# Substitutions in a minibinder against a RelE/ParE family toxin

The target is a type II toxin-antitoxin system RelE/ParE family toxin from Spirosomataceae.

Target sequence: MGGRKIIVRQSVADSIAGIAWFIESKGLVKTAEKFSDSVYDFLEKLGQPLREYNVCRDPDRALLGYKCVVFKKKYTIVFIESTDELLICEFIPSKLIYW

Starting binder, the first reference: NEDKEYFDATLEVYRAALEAYQSGKISFEELESAAKILKEAGKKAGINLSYPIQGYSYYYDSPLRKKIKKILNQ

All structures and effects on binding come from a computer model, not from measurement.

## Y51->N and Y56->F

Binder loop residue Y51 packs against target R61, L64, Y66, V78 and E90, while loop residue Y56 lies against target Q10. What happens with asparagine at 51 and phenylalanine at 56?

Result: The mutant is predicted to impair binding severely, and the model cannot place it reliably. Losing the broad ring at 51 seems a likelier cause than losing the hydroxyl at 56, but the two are not separated.

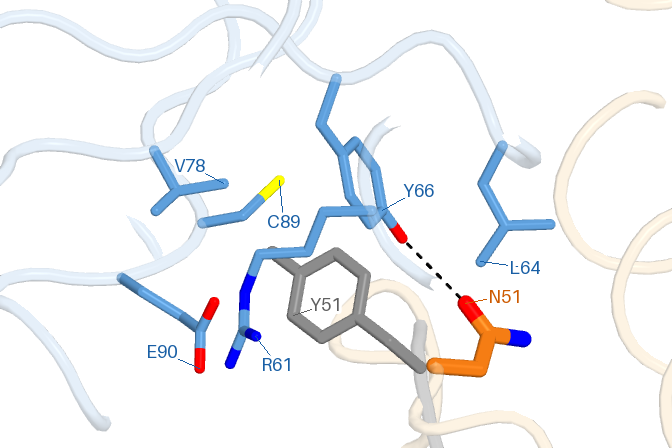
Y51->N beside target R61, L64, Y66, V78 and E90, with the old side chain gray, the new one orange and target residues blue. Each close-up shows one of several predicted models, with close polar atoms joined by dashes; the text counts only contacts that most of the models share.

## Q22->T and Y51->H

Q22, in the binder's first helix, makes a backbone hydrogen bond with target T83. How does threonine fare there, together with histidine in place of the widely packed Y51?

Result: The pair is predicted to impair binding. T22 keeps the backbone bond. H51 hydrogen-bonds to target R61 and Y66 but no longer packs on L64, Y66, V78 or E90, so a smaller, more polar ring may cover this patch poorly.

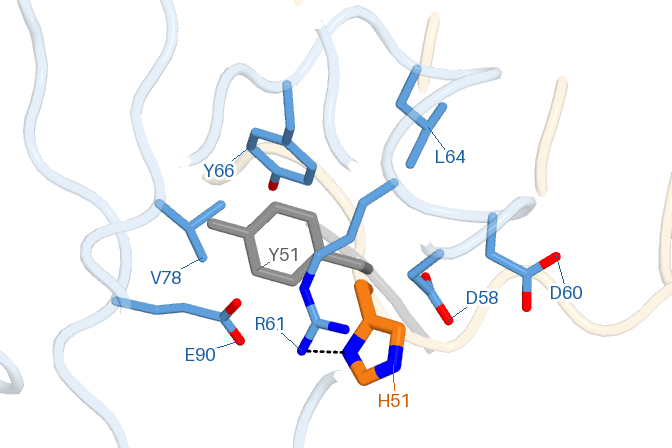
Y51->H with target R61, L64, Y66, V78 and E90.

## Y60->I

Binder loop residue Y60 rests on target V8 and Y40. What does isoleucine do here?

Result: Predicted binding is essentially unchanged, and the reference stays. I60 packs on target I6 and Y40 and forms a backbone hydrogen bond with I6. A branched hydrophobic side chain apparently serves as well as the ring.

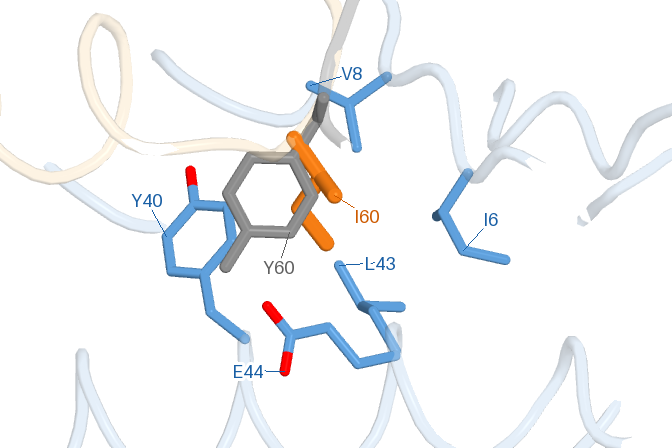
Y60->I near target I6, V8 and Y40.

## F28->W and L38->H

In the binder's second helix, F28 packs against target I80 and L87, and L38 grazes target L64. What follows from tryptophan at 28 and histidine at 38?

Result: These substitutions are predicted to impair binding. W28 leaves I80 and L87 for target I7, and H38 makes no lasting contact. Tryptophan may be too bulky for the original site, though a polar residue at 38 could also unsettle the binder.

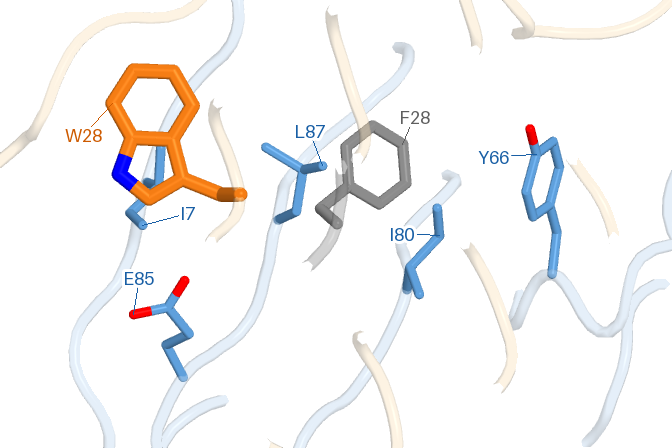
F28->W among target I7, I80 and L87.

## Y14->F

Y14, in the first helix, packs on target L64 and hydrogen-bonds to its backbone. What is the effect of removing only the hydroxyl?

Result: This small change is predicted to impair binding drastically, leaving no trustworthy pose. Phenylalanine keeps the ring but cannot donate the hydrogen bond, which suggests that this bond anchors the helix.

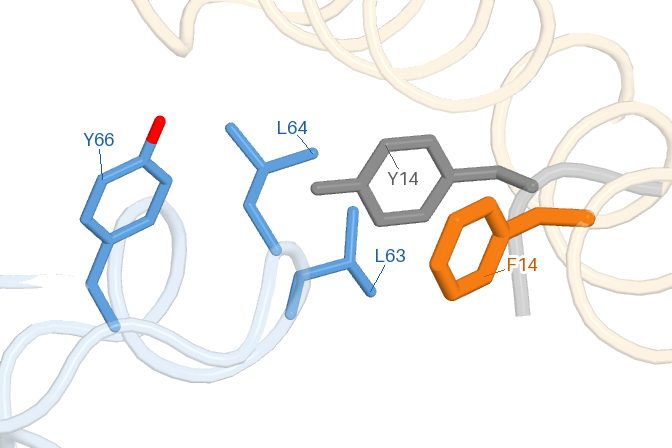
Y14->F, overlaid on the reference pose, with target L63, L64 and Y66.

## Q22->N and Y56->E

Binder Q22 bonds to target T83 through its backbone, and Y56 packs on target Q10. How does a mutant with a shorter amide at 22 and an acid at 56 compare?

Result: It is predicted to improve binding and becomes the reference. N22 keeps the T83 bond and adds a hydrogen bond to the backbone of target E81. E56 trades packing for a backbone hydrogen bond with Q10. Either new bond could account for the gain.

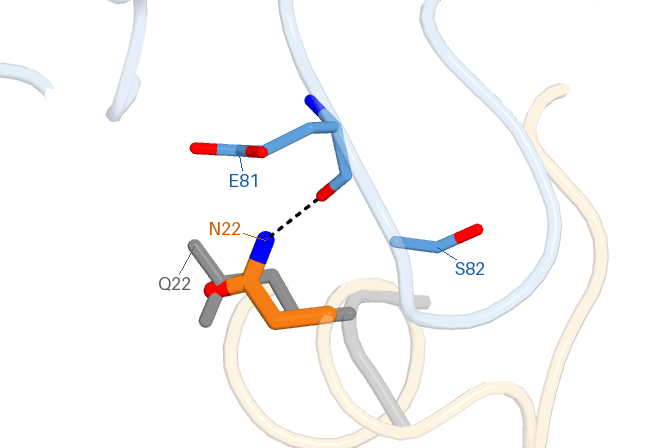
Q22->N next to target E81 and S82.

## Y59->E

Y59, on the binder's strand, lies against target K5. What changes with glutamate?

Result: The substitution is predicted to improve binding and is carried forward into the reference. E59 packs on target K5 and I7, and binder R65 gains a hydrogen bond to the backbone of target G3. A negative charge plausibly suits the nearby lysine, although no salt bridge appears.

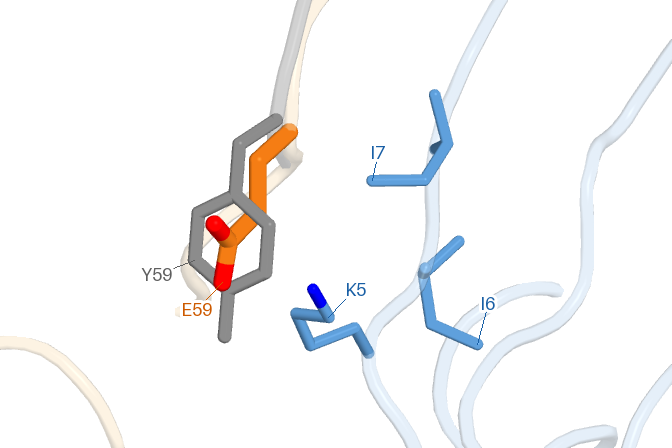
Y59->E alongside target K5, I6 and I7.

## L18->Q and Q54->F

L18, in the first helix, packs on target G65, and loop residue Q54 only brushes target R9. What if 18 becomes polar and 54 aromatic?

Result: Together they are predicted to impair binding sharply. Q18 makes only glancing contact with target L64, G65 and I80, and F54 bonds to R9 through its backbone. Binder N22 loses its bond to target E81, and binder I53 its bond to R9. Glutamine may suit this nonpolar spot poorly, but F54 could share the blame.

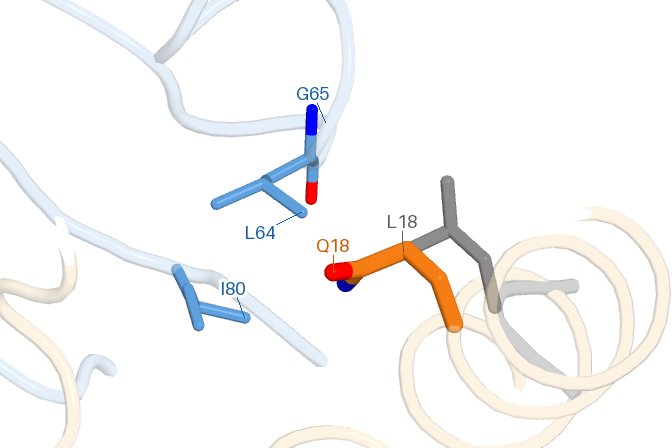
L18->Q facing target L64, G65 and I80.

## I53->P

Binder loop residue I53 makes a backbone hydrogen bond to target R9. What does proline do in its place?

Result: Binding is predicted to stay about level, so the reference keeps isoleucine. P53 retains the R9 bond and adds packing on target E90. The loop seems to accommodate the rigid ring without a clear benefit.

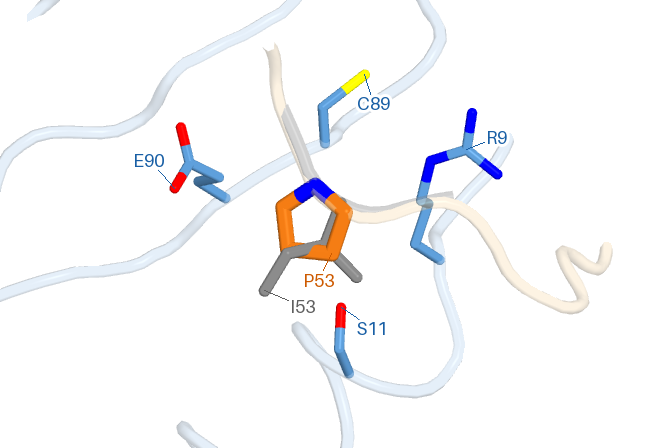
I53->P with target R9, S11, C89 and E90.

## D8->K and P52->R

D8, in the first helix, has no stable contact with the target, while loop residue P52 packs on target Y66 and E90. How do positive charges fare at both?

Result: No real change in binding is predicted, and neither substitution is kept. K8 and R52 make no lasting target contact, while binder Q54 gains a backbone bond to target R9. The proline's packing appears dispensable in this mutant.

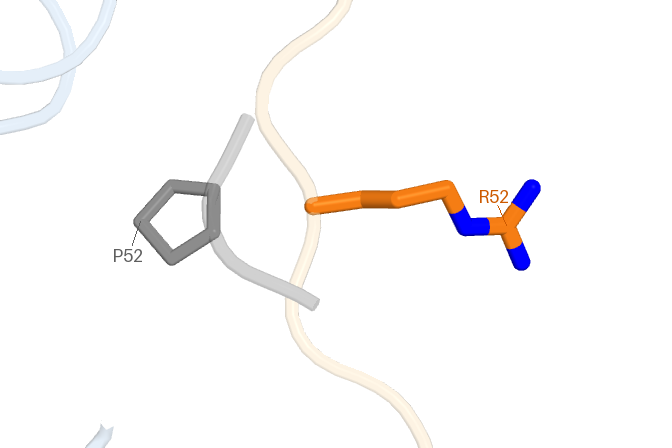
P52->R, with the old binder overlaid on the new pose and no target residue near enough to draw.

## Y14->E and Y58->S

Binder Y14 packs on and hydrogen-bonds to target L64. Y58, on the binder's strand, pairs with the backbone of target V8 and packs on Q10. What happens with glutamate at 14 and serine at 58?

Result: The mutant is predicted to impair binding greatly, and no dependable complex emerges. Given Y14->F, losing Y14 could explain this alone, so the effect of S58 remains unknown.

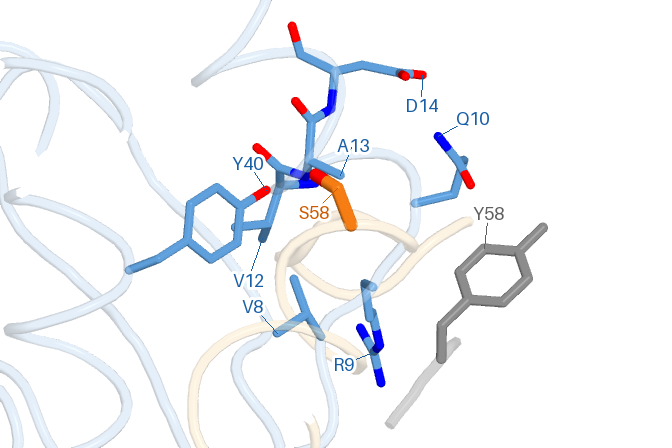
Y58->S, overlaid on the reference pose, near target V8, R9, Q10 and A13.

## F28->H

Binder F28 sits against target I80 and L87. How does a smaller, polar ring compare?

Result: Predicted binding holds roughly steady, and the reference is unchanged. H28 keeps L87 and hydrogen-bonds to target E85. Binder L18 shifts from target G65 to I80, and binder E32 forms a salt bridge with target R9. These gains may offset the lost contacts.

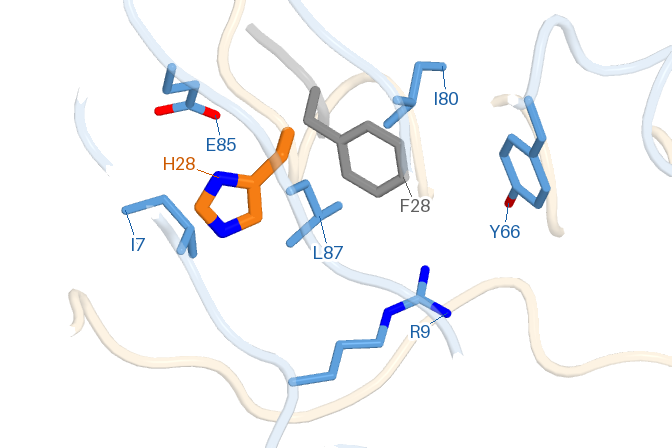
F28->H with target R9, I80, E85 and L87.

## A34->V and I53->P

A34, in the second helix, makes no sustained target contact, and binder I53 bonds to target R9 through its backbone. What comes of pairing valine at 34 with proline at 53?

Result: The combination is predicted to improve binding, and both substitutions enter the reference. P53 again keeps the R9 bond and packs on target E90, and binder S23 gains a backbone bond to target T83. Proline alone was neutral, so V34 seems to make the difference, at least alongside P53. It has no steady target contact, so its effect is probably indirect.

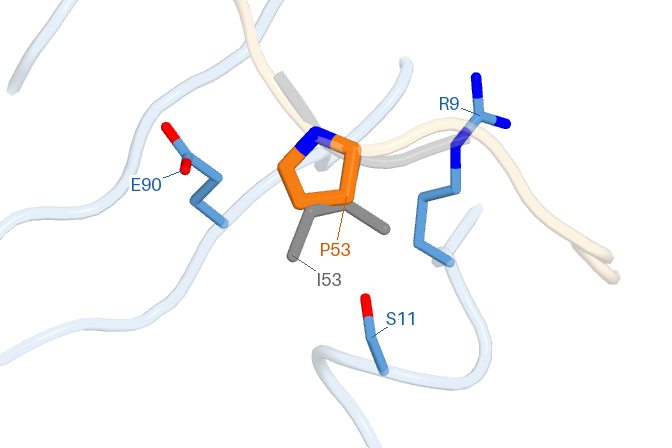
I53->P beside target R9, S11 and E90.

## Y14->I and R15->K

Binder Y14 holds target L64 by packing and a hydrogen bond, and its neighbor R15 just reaches target L63. What do isoleucine and lysine do here?

Result: They are predicted to impair binding severely, with no reliable placement on the target. Like phenylalanine and glutamate, isoleucine lacks the hydroxyl, which is a likelier cause than the conservative change at 15.

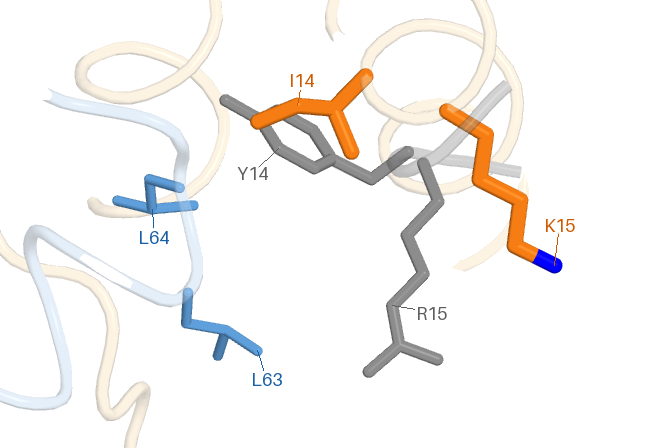
Y14->I and R15->K, overlaid on the reference pose, with target L63 and L64.

## Y21->M and Y60->W

Y21, in the first helix, packs on target I80, E81, S82 and E85 and hydrogen-bonds to E85. Binder Y60 now packs on target I6 and Y40, with a backbone bond to I6. How do methionine at 21 and tryptophan at 60 compare?

Result: This mutant is predicted to impair binding heavily. M21 loses all contact with E85, while W60 keeps the old contacts and adds target V8 and L43. Binder L18, S23 and P52 also lose contacts. The missing E85 bond is a plausible cause, though the bulk of W60 cannot be excluded.

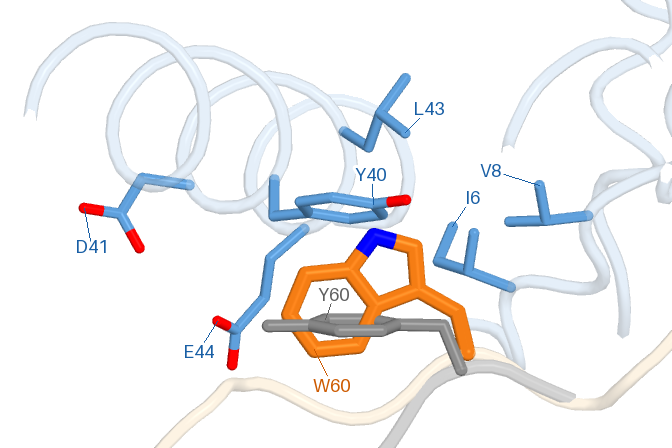
Y60->W among target I6, V8, Y40 and L43.

## L18->F

Binder L18 packs against target G65. What does a larger, aromatic side chain do?

Result: Phenylalanine is predicted to impair binding. F18 reaches target I80 as well as G65, but binder N22 and S23 lose their bonds to target E81 and T83. The ring may nudge the end of the helix out of position.

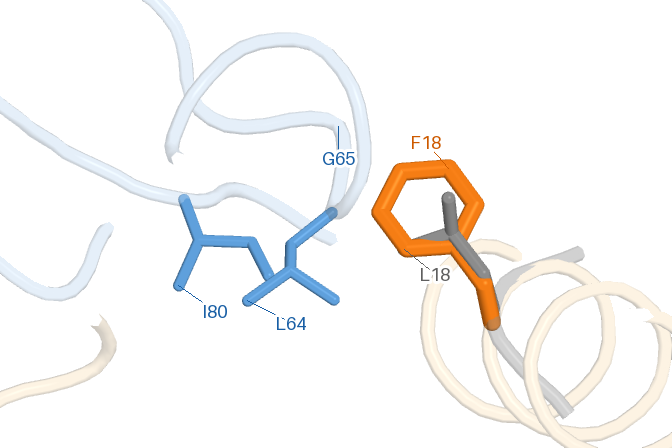
L18->F against target L64, G65 and I80.

## The overall best design

The best design carries Q22->N, A34->V, I53->P, Y56->E and Y59->E. It is predicted to bind far better than the starting binder, and its interface is modelled with confidence.

Final sequence: NEDKEYFDATLEVYRAALEAYNSGKISFEELESVAKILKEAGKKAGINLSYPPQGESYEYDSPLRKKIKKILNQ

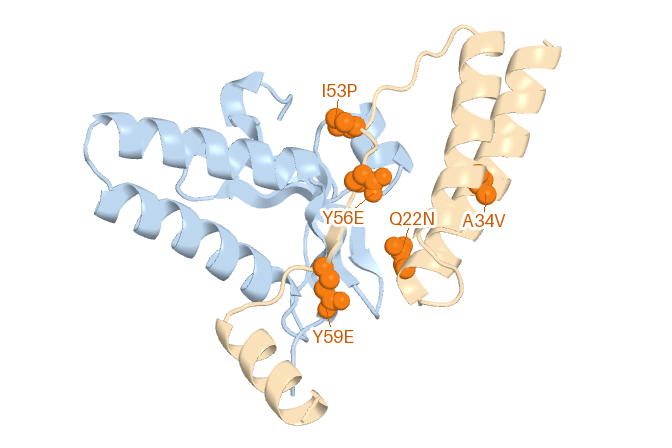
The final complex, with the target pale blue, the binder pale orange and the substituted side chains as orange spheres.

## What does this target want from a binder?

The predictions most clearly favor tyrosine at binder position 14, bonded to the backbone of target L64. Along that helix they favor leucine at 18, tyrosine at 21 against target E85, and asparagine at 22 by target E81 and T83, although 21 and 22 were changed only in pairs.

Binder residues 56 to 60 run along target K5 to Q10, held by backbone hydrogen bonds. Here the predictions favor glutamate at 59, possibly glutamate at 56, and a hydrophobic tyrosine or isoleucine at 60. Elsewhere they favor tyrosine at 51, phenylalanine or histidine at 28, and valine at 34 together with proline at 53.

They argue against replacing Y14 or enlarging L18. Less certainly, they disfavor glutamine at 18, smaller polar residues at 51, and tryptophan at 28. Extra packing is not predicted to be enough, particularly when hydrogen bonds are lost along with it.